Student: The target, 8-oxo-dGTP diphosphatase from a Candidatus Bathyarchaeota archaeon, has this sequence: MPSTVPIPMITVAGGIIQKDDKILIAQRHRDDTHGLKWEFPGGTLKPDECGEDGVVREIMEELGIVVDVVCYYGSYTEPPLRILYYLLRYVSGEIRLTEHEQANWITKDELLDYDLLSGDLIIAQNLLSHPKNPLSR

The starting nanobody is: EVQLVESGGGLVQPGGSLRLSCAASGGINVIRFVGWFRQAPGKEREFVAAIESKEGVLAYADSVKGRFTISADNSKNTAYLQMNSLKPEDTAVYYCAKLIYNVLVDWGQGTLVTVSS

Predicted structure:
Amino acid sequence: MPSTVPIPMITVAGGIIQKDDKILIAQRHRDDTHGLKWEFPGGTLKPDECGEDGVVREIMEELGIVVDVVCYYGSYTEPPLRILYYLLRYVSGEIRLTEHEQANWITKDELLDYDLLSGDLIIAQNLLSHPKNPLSR
Amino acid sequence: EVQLVESGGGLVQPGGSLRLSCAASGGINVIRFVGWFRQAPGKEREFVAAIESKEGVLAYADSVKGRFTISADNSKNTAYLQMNSLKPEDTAVYYCAKLIYNVLVDWGQGTLVTVSS
């Protein structure tokens, strides 16, 4: 695919982390912007870092767990932000929170019971509406 | 609660310089990911510059690249926009905003910059 010259963007990556039939969501720290809202964990990519490497790195930094990338799921763009979402598989480790208030393993049917950030809500709704959602096996 | 207060706006002649400040209070790491936006009369708000200081990432709109510099001072919980070589088309109300990696969210009240002879 030929590339286009993009508008300058700050790229972030979020992880939809799977463990069996559950996914991980994390609650923002109470003192953070929009504290106590829930999100798919992730963070800003380093310069020249690809989304796959960045999301794995951020999950280790924030949650202390090892994950593998299953596939690219989708993106959401609102300049200057571009957010890439990846389906990830939990591999190992115990959750160690460094920036979040808490984290929960939940079924996808529970997603809309949580007060999600608006961008993550869009992704959650998309996960629930797909007839062949990879999380449903 | 998080508060963002812009200051440093004013009247300046073409070719002049101004430095805007965005002072944050009421939270931790508020200026870790901050952007500047502007809105001229009758126009939509447009992106100017952003800094994500944890990973050292900067972004600038093409119209200001080379003339404007965004920076952050974590010890003062303050972000800055140094504006050089100002042009009349830079006239706008300038807003700072806290960025969350999946949502643009908290806005300051704005500071007016007028560039005219």
């Amino acid at each position: 695919m030929p590339s286009t010259v993009p508008i300058p963007m700050i790229t972030v990556a979020g992880g939809i982390i799977q463990k069996d039939d559950k996914i991980l969501i994390a609650q923002r720290h109470r003192d953070d912007t929009h504290g106590l809202k829930w999100e798919f964990p992730g963070g800003t990519l380093k310069p020249d870092e690809c989304g796959e490497d960045g999301v794995v790195r951020e999950i280790m930094e924030e949650l202390g767990i090892v994950v593998d990338v299953v596939c690219y799921y989708g993106s959401y763009t609102e300049p200057p932000l571009r957010i890439l979402y990846y389906l990830l598989r939990y591999v190992s480790g115990e959750i160690r929170l460094t920036e979040h208030e808490q984290a929960n393993w939940i079924t996808k049917d529970e997603l809309l019971d949580y007060d999600l950030l608006s961008g993550d809500l869009i992704i959650a709704q998309n996960l629930l509406s797909h007839p062949k959602n990879p999380l449903s096996r | 609660e998080v508060q963002l207060v812009e200051s440093g706006g004013g009247l300046v002649q073409p070719g002049g310089s101004l430095r805007l400040s965005c002072a944050a209070s009421g939270g931790i790491n508020v200026i870790r990911f901050v952007g500047w936006f502007r809105q001229a009369p009758g126009k939509e708000r447009e992106f100017v510059a952003a800094i994500e200081s944890k990973e050292g990432v900067l972004a600038y709109a093409d119209s200001v690249k080379g003339r404007f510099t965004i920076s952050a001072d974590n010890s003062k919980n303050t972000a800055y926009l140094q504006m050089n070589s100002l042009k009349p088309e830079d006239t706008a109300v300038y807003y700072c905003a806290k960025l969350i990696y999946n949502v643009l969210v908290d806005w300051g009240q704005g500071t007016l910059v007028t560039v005219s002879s």

Where do they meet?

Tutor: The binder's CDR3 reaches target Val12, Thr33, His34 and Leu117. CDR2 faces a charged patch around target Thr44, CDR1 touches target Ile10, Leu81 and Glu99, and the framework rests on target Pro80. Numbering is sequential along each chain. Every structure and binding effect here is computed, not measured.

Student: With that design as the reference, what does I100T/Y101H do?

Tutor: It ranks higher and becomes the reference. In CDR3, Thr100 keeps target Thr33 but loses His34 and Leu117. His101 retains the tyrosine's packing and adds target Gly43, while giving up hydrogen bonds to the backbone of Phe40 and Gly42. These changes, mostly losses, don't explain the gain.

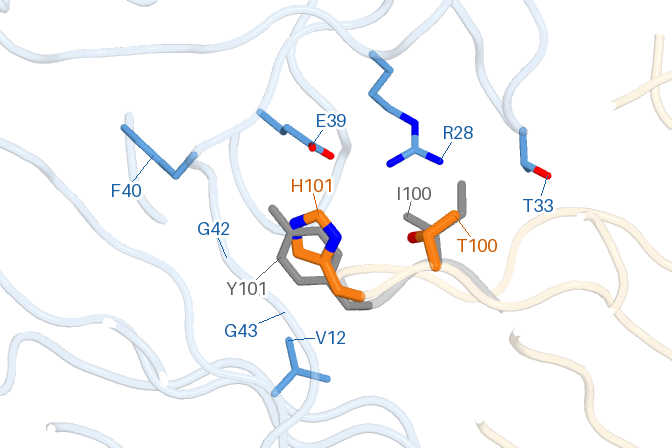
I100T/Y101H near target Val12, Thr33 and Gly42, with old side chains gray, new ones orange and target residues blue. Each close-up shows one of several predicted models, with close polar atoms joined by dashes; the text follows the consensus of the predictions, so the two can differ.

Student: What about G27P/E52G?

Tutor: It ranks far lower and is dropped. No reliable binding arrangement emerges. Binder Gly27 in CDR1 only grazes target Asp31, whereas Glu52 in CDR2 lies against target Thr44. Removing that side chain could cost support, or proline could distort CDR1; this trial cannot say which.

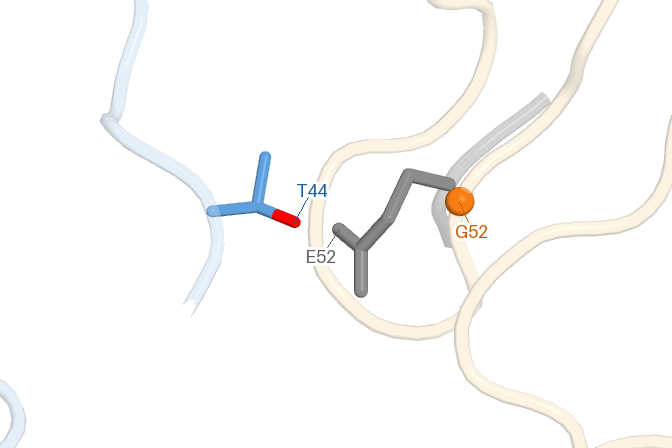
E52G beside target Thr44, overlaid on the reference.

Student: And K98Y/V105A, in CDR3?

Tutor: The pair is predicted to boost binding and is carried forward. Tyr98 touches target Thr33, as the lysine does, and adds His34, while Ala105 gives up the valine's contacts with both. Binder Thr100 also regains target His34. The loop may settle better along this edge, though neither substitution can be credited alone.

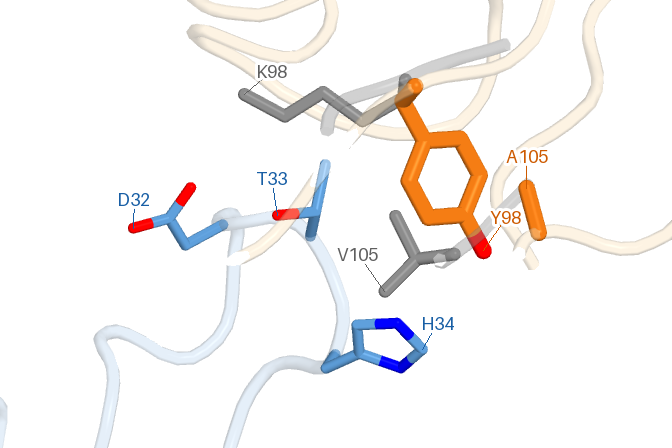
K98Y/V105A near target Asp32, Thr33 and His34.

Student: How does L104D fare?

Tutor: It is superior by the score and gives a new reference. In CDR3, Leu104 lies against target Glu78. Asp104 instead contacts target His34 and Leu117 and hydrogen-bonds to both the side chain and backbone of Ser118. A short carboxylate suits those donors, which plausibly outweighs a few contacts lost around target Asp31 to His34.

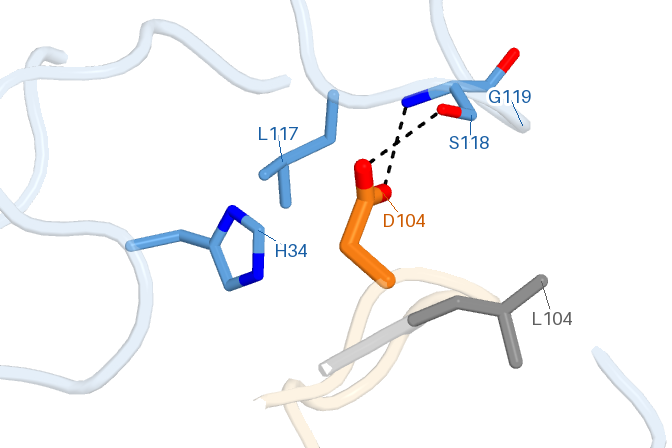
L104D with target His34, Leu117 and Ser118, the old binder overlaid on the new pose.

Student: What happens with E55Q/V57S in CDR2?

Tutor: The rank holds steady, so the reference stays. Gln55 sheds salt bridges to target Lys46 and Arg57, but also the like-charge proximity to Glu58 and Glu61, and those effects may cancel. Ser57 keeps target Ile10 and loses the valine's contact with Pro47.

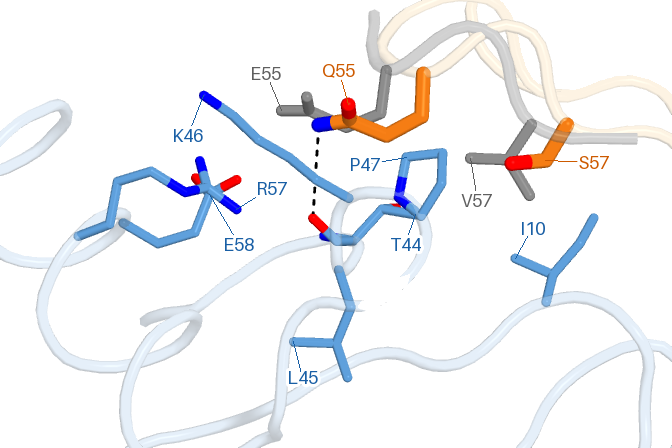
E55Q/V57S among target Ile10, Lys46, Pro47 and Arg57.

Student: And R32T/H101R?

Tutor: Predicted binding is essentially unchanged, and neither is kept. Thr32 in CDR1 loses the arginine's salt bridge to target Glu99. Arg101, like the histidine, sits against target Val12, and it also reaches Gly43. The bridge seems dispensable, unless the longer side chain at 101 compensates.

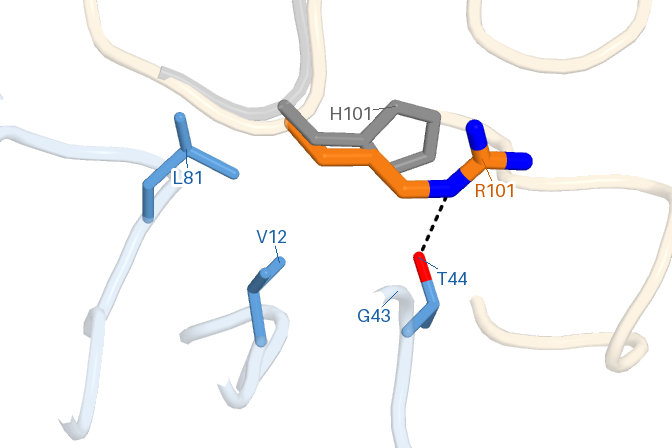
H101R near target Val12 and Gly43.

Student: What does N102G/V103G do to CDR3?

Tutor: It ties with the reference, which stands. Binder Asn102 hydrogen-bonds to target Tyr85, Gly119 and Asp120, whereas glycine makes only a backbone bond to Gly119. Gly103 lacks the valine's packing on target Tyr76, Glu78 and Ser118. The contacts don't explain why so much loss costs so little.

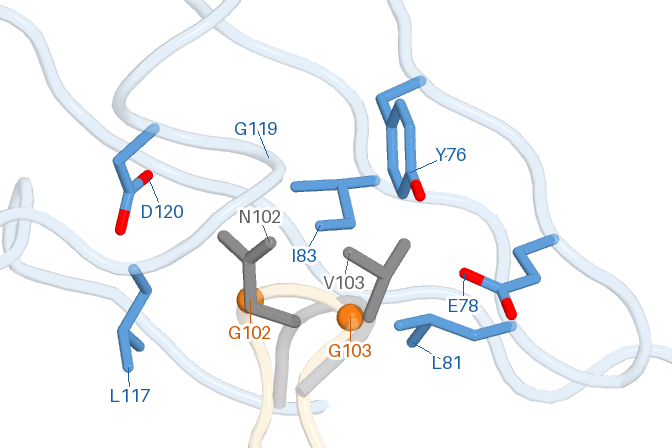
N102G/V103G near target Tyr76, Glu78, Gly119 and Asp120.

Student: How about R32Y/N102G/V103G?

Tutor: This is level by the score and is set aside. The glycines behave as before, and Tyr32 has no lasting contact to replace the bridge to target Glu99. Binder Lys54 also loses its bridges to target Glu58 and Glu61, suggesting that none of these ion pairs is decisive.

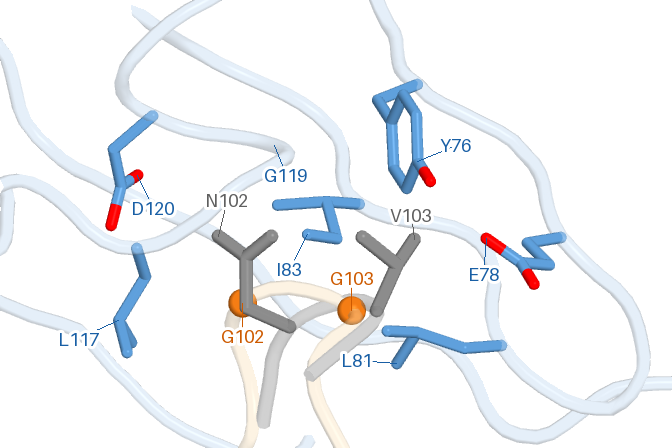
N102G/V103G with target Tyr76, Leu81, Ile83 and Gly119.

Student: What comes of N29R/L58I?

Tutor: The rank barely moves, and the reference remains. In CDR1, Asn29 has no stable partner, while Arg29 touches target His29 and Asp31 and forms salt bridges with Asp32 and Glu99. In CDR2, Ile58 loses the leucine's faint touch on target Ile10. The new bridges may gain little because water competes for charged groups.

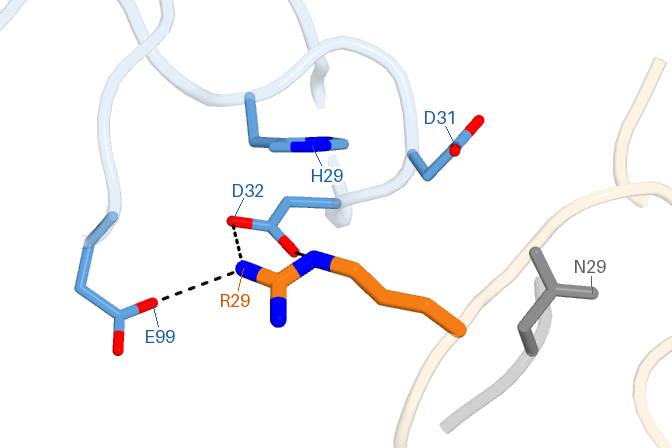
N29R near target His29, Asp31, Asp32 and Glu99.

Student: And G27P/V57I/L58I?

Tutor: Predicted binding stays about the same, so nothing is adopted. Binder Pro27 grazes target Asp31 just as glycine does, Ile57 covers the same target Ile10 and Pro47 as valine, and Ile58 again finds no partner. Tolerance of proline here points to E52G as the likelier cause of the earlier drop, although the surrounding sequence differs.

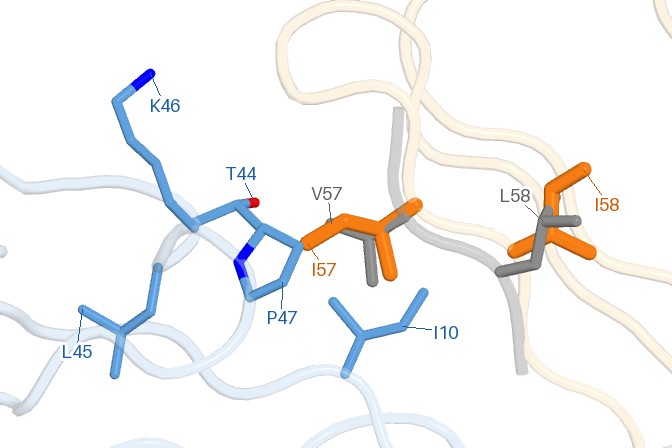
V57I/L58I near target Ile10 and Pro47.

Student: What about F33L/E52D/V103G?

Tutor: This ranks higher, and all three enter the reference. Leu33 in CDR1 keeps the phenylalanine's hydrophobic contacts with target Ile10 and Leu81. The shorter Asp52 still lies against target Thr44 and now hydrogen-bonds to it. Gly103 gives up the valine's packing, while binder Asn102 trades bonds to target Tyr85 and Gly119 for a backbone bond to Tyr76. The Thr44 bond is a plausible contributor, but no variant isolates it.

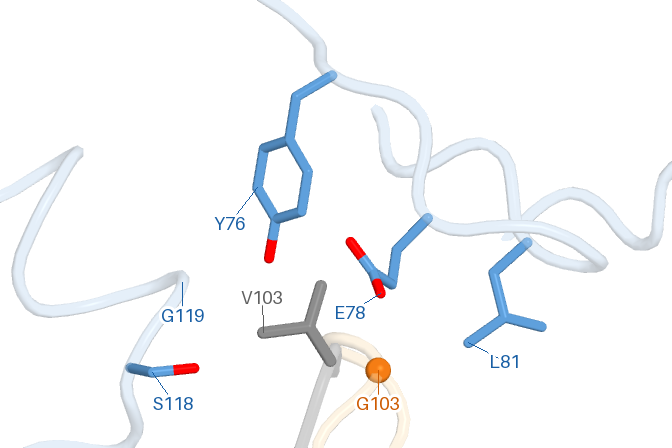
V103G near target Tyr76, Glu78 and Leu81.

Student: How does K54H/N102Y compare?

Tutor: It is predicted to diminish binding and is discarded. His54 in CDR2 loses the lysine's bridges to target Glu61 and Glu99. Tyr102 replaces the bond to target Tyr76 with one to the Phe40 backbone and touches many more residues, including Gly14, Ile83 and Tyr85. Meanwhile, binder Ala50 and Leu99 come off target Pro80. The bulky ring may shift the binder, or the lost charge may matter.

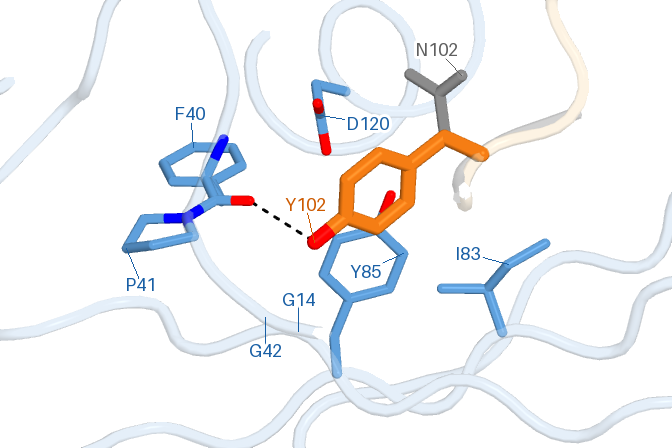
N102Y among target Gly14, Phe40, Ile83 and Tyr85.

Student: And K54R alone?

Tutor: It ranks about equally, so lysine stays. Arginine keeps the bridge to target Glu99 but not Glu61, implying that this position doesn't need both.

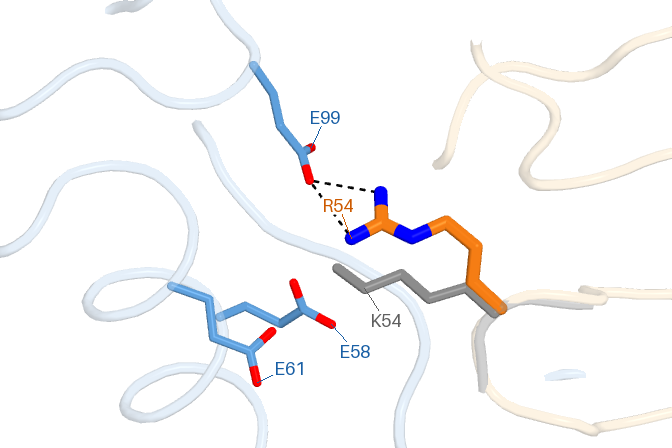
K54R near target Glu58, Glu61 and Glu99.

Student: What does L58T/N102G do?

Tutor: By the score it matches the reference, which is retained. Binder Thr58 loses the slight contact with target Ile10. Gly102 exchanges the asparagine's contacts with target Tyr76 and Leu117 for a backbone bond to Gly119, again suggesting that position 102 can manage without a side chain.

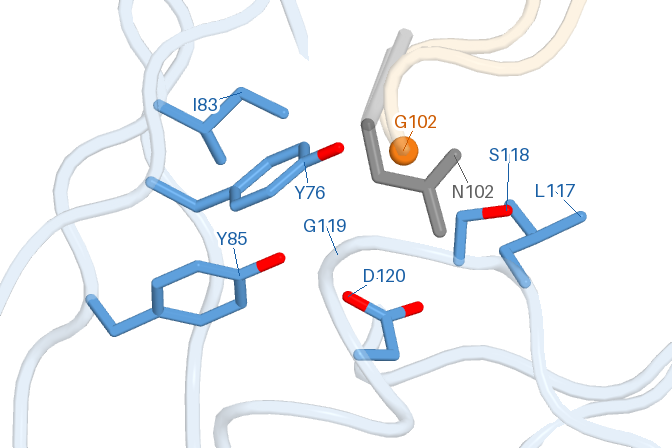
N102G near target Tyr76, Leu117 and Gly119.

Student: And K54R/E55V/N102G?

Tutor: Predicted binding hardly changes, and these are left out. Binder Arg54 again bridges only to target Glu99, and Gly102 again bonds to target Gly119. Val55 touches target Thr44 and Lys46 without the glutamate's attractions or repulsions. As with glutamine, removing the charge seems roughly neutral in this mixed patch.

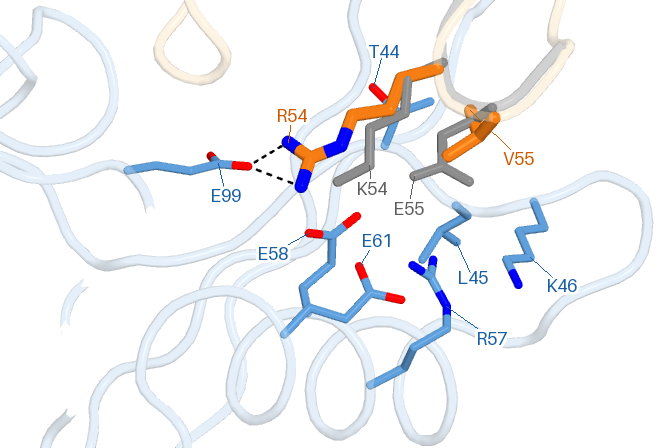
K54R/E55V near target Lys46, Arg57, Glu61 and Glu99.

Student: Which design is best overall?

Tutor: The one combining F33L/E52D/K98Y/I100T/Y101H/V103G/L104D/V105A. It ranks far higher than the start, and its interface is predicted with confidence: EVQLVESGGGLVQPGGSLRLSCAASGGINVIRLVGWFRQAPGKEREFVAAIDSKEGVLAYADSVKGRFTISADNSKNTAYLQMNSLKPEDTAVYYCAYLTHNGDADWGQGTLVTVSS

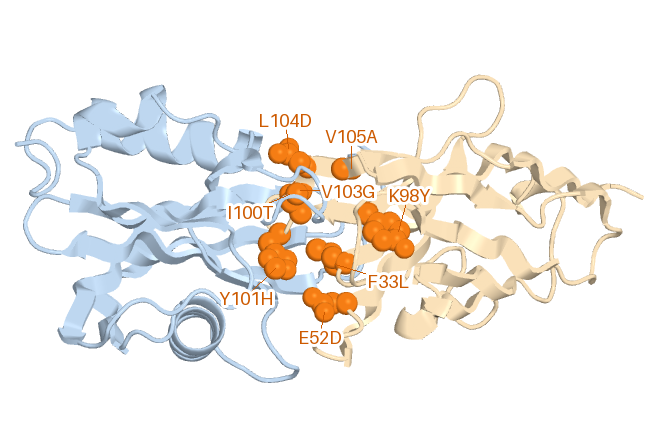
The final complex, with the target pale blue, the binder pale orange and side chains that differ from the start as orange spheres.

Student: What does this target want from a binder?

Tutor: The predictions most clearly favor a short hydrogen-bond acceptor, Asp104, facing target Ser118. They also favor combinations that put Asp52 against target Thr44, and Tyr98 and Thr100 along the target's Thr33 and His34 loop. Binder His101 covers target Val12. Hydrophobic side chains complete the interface, with binder Leu33, Val57 and Ala59 on target Ile10, and Phe47, Ala50 and Leu99 on target Pro80.

Binder positions 32, 55 and 58 appear permissive, 102 and 103 accept glycine, and extra salt bridges from position 29 bring no evident gain. The predictions argue against glycine at 52, and against pairing a bulky ring at 102 with loss of the positive charge at 54, though both warnings rest on combined substitutions.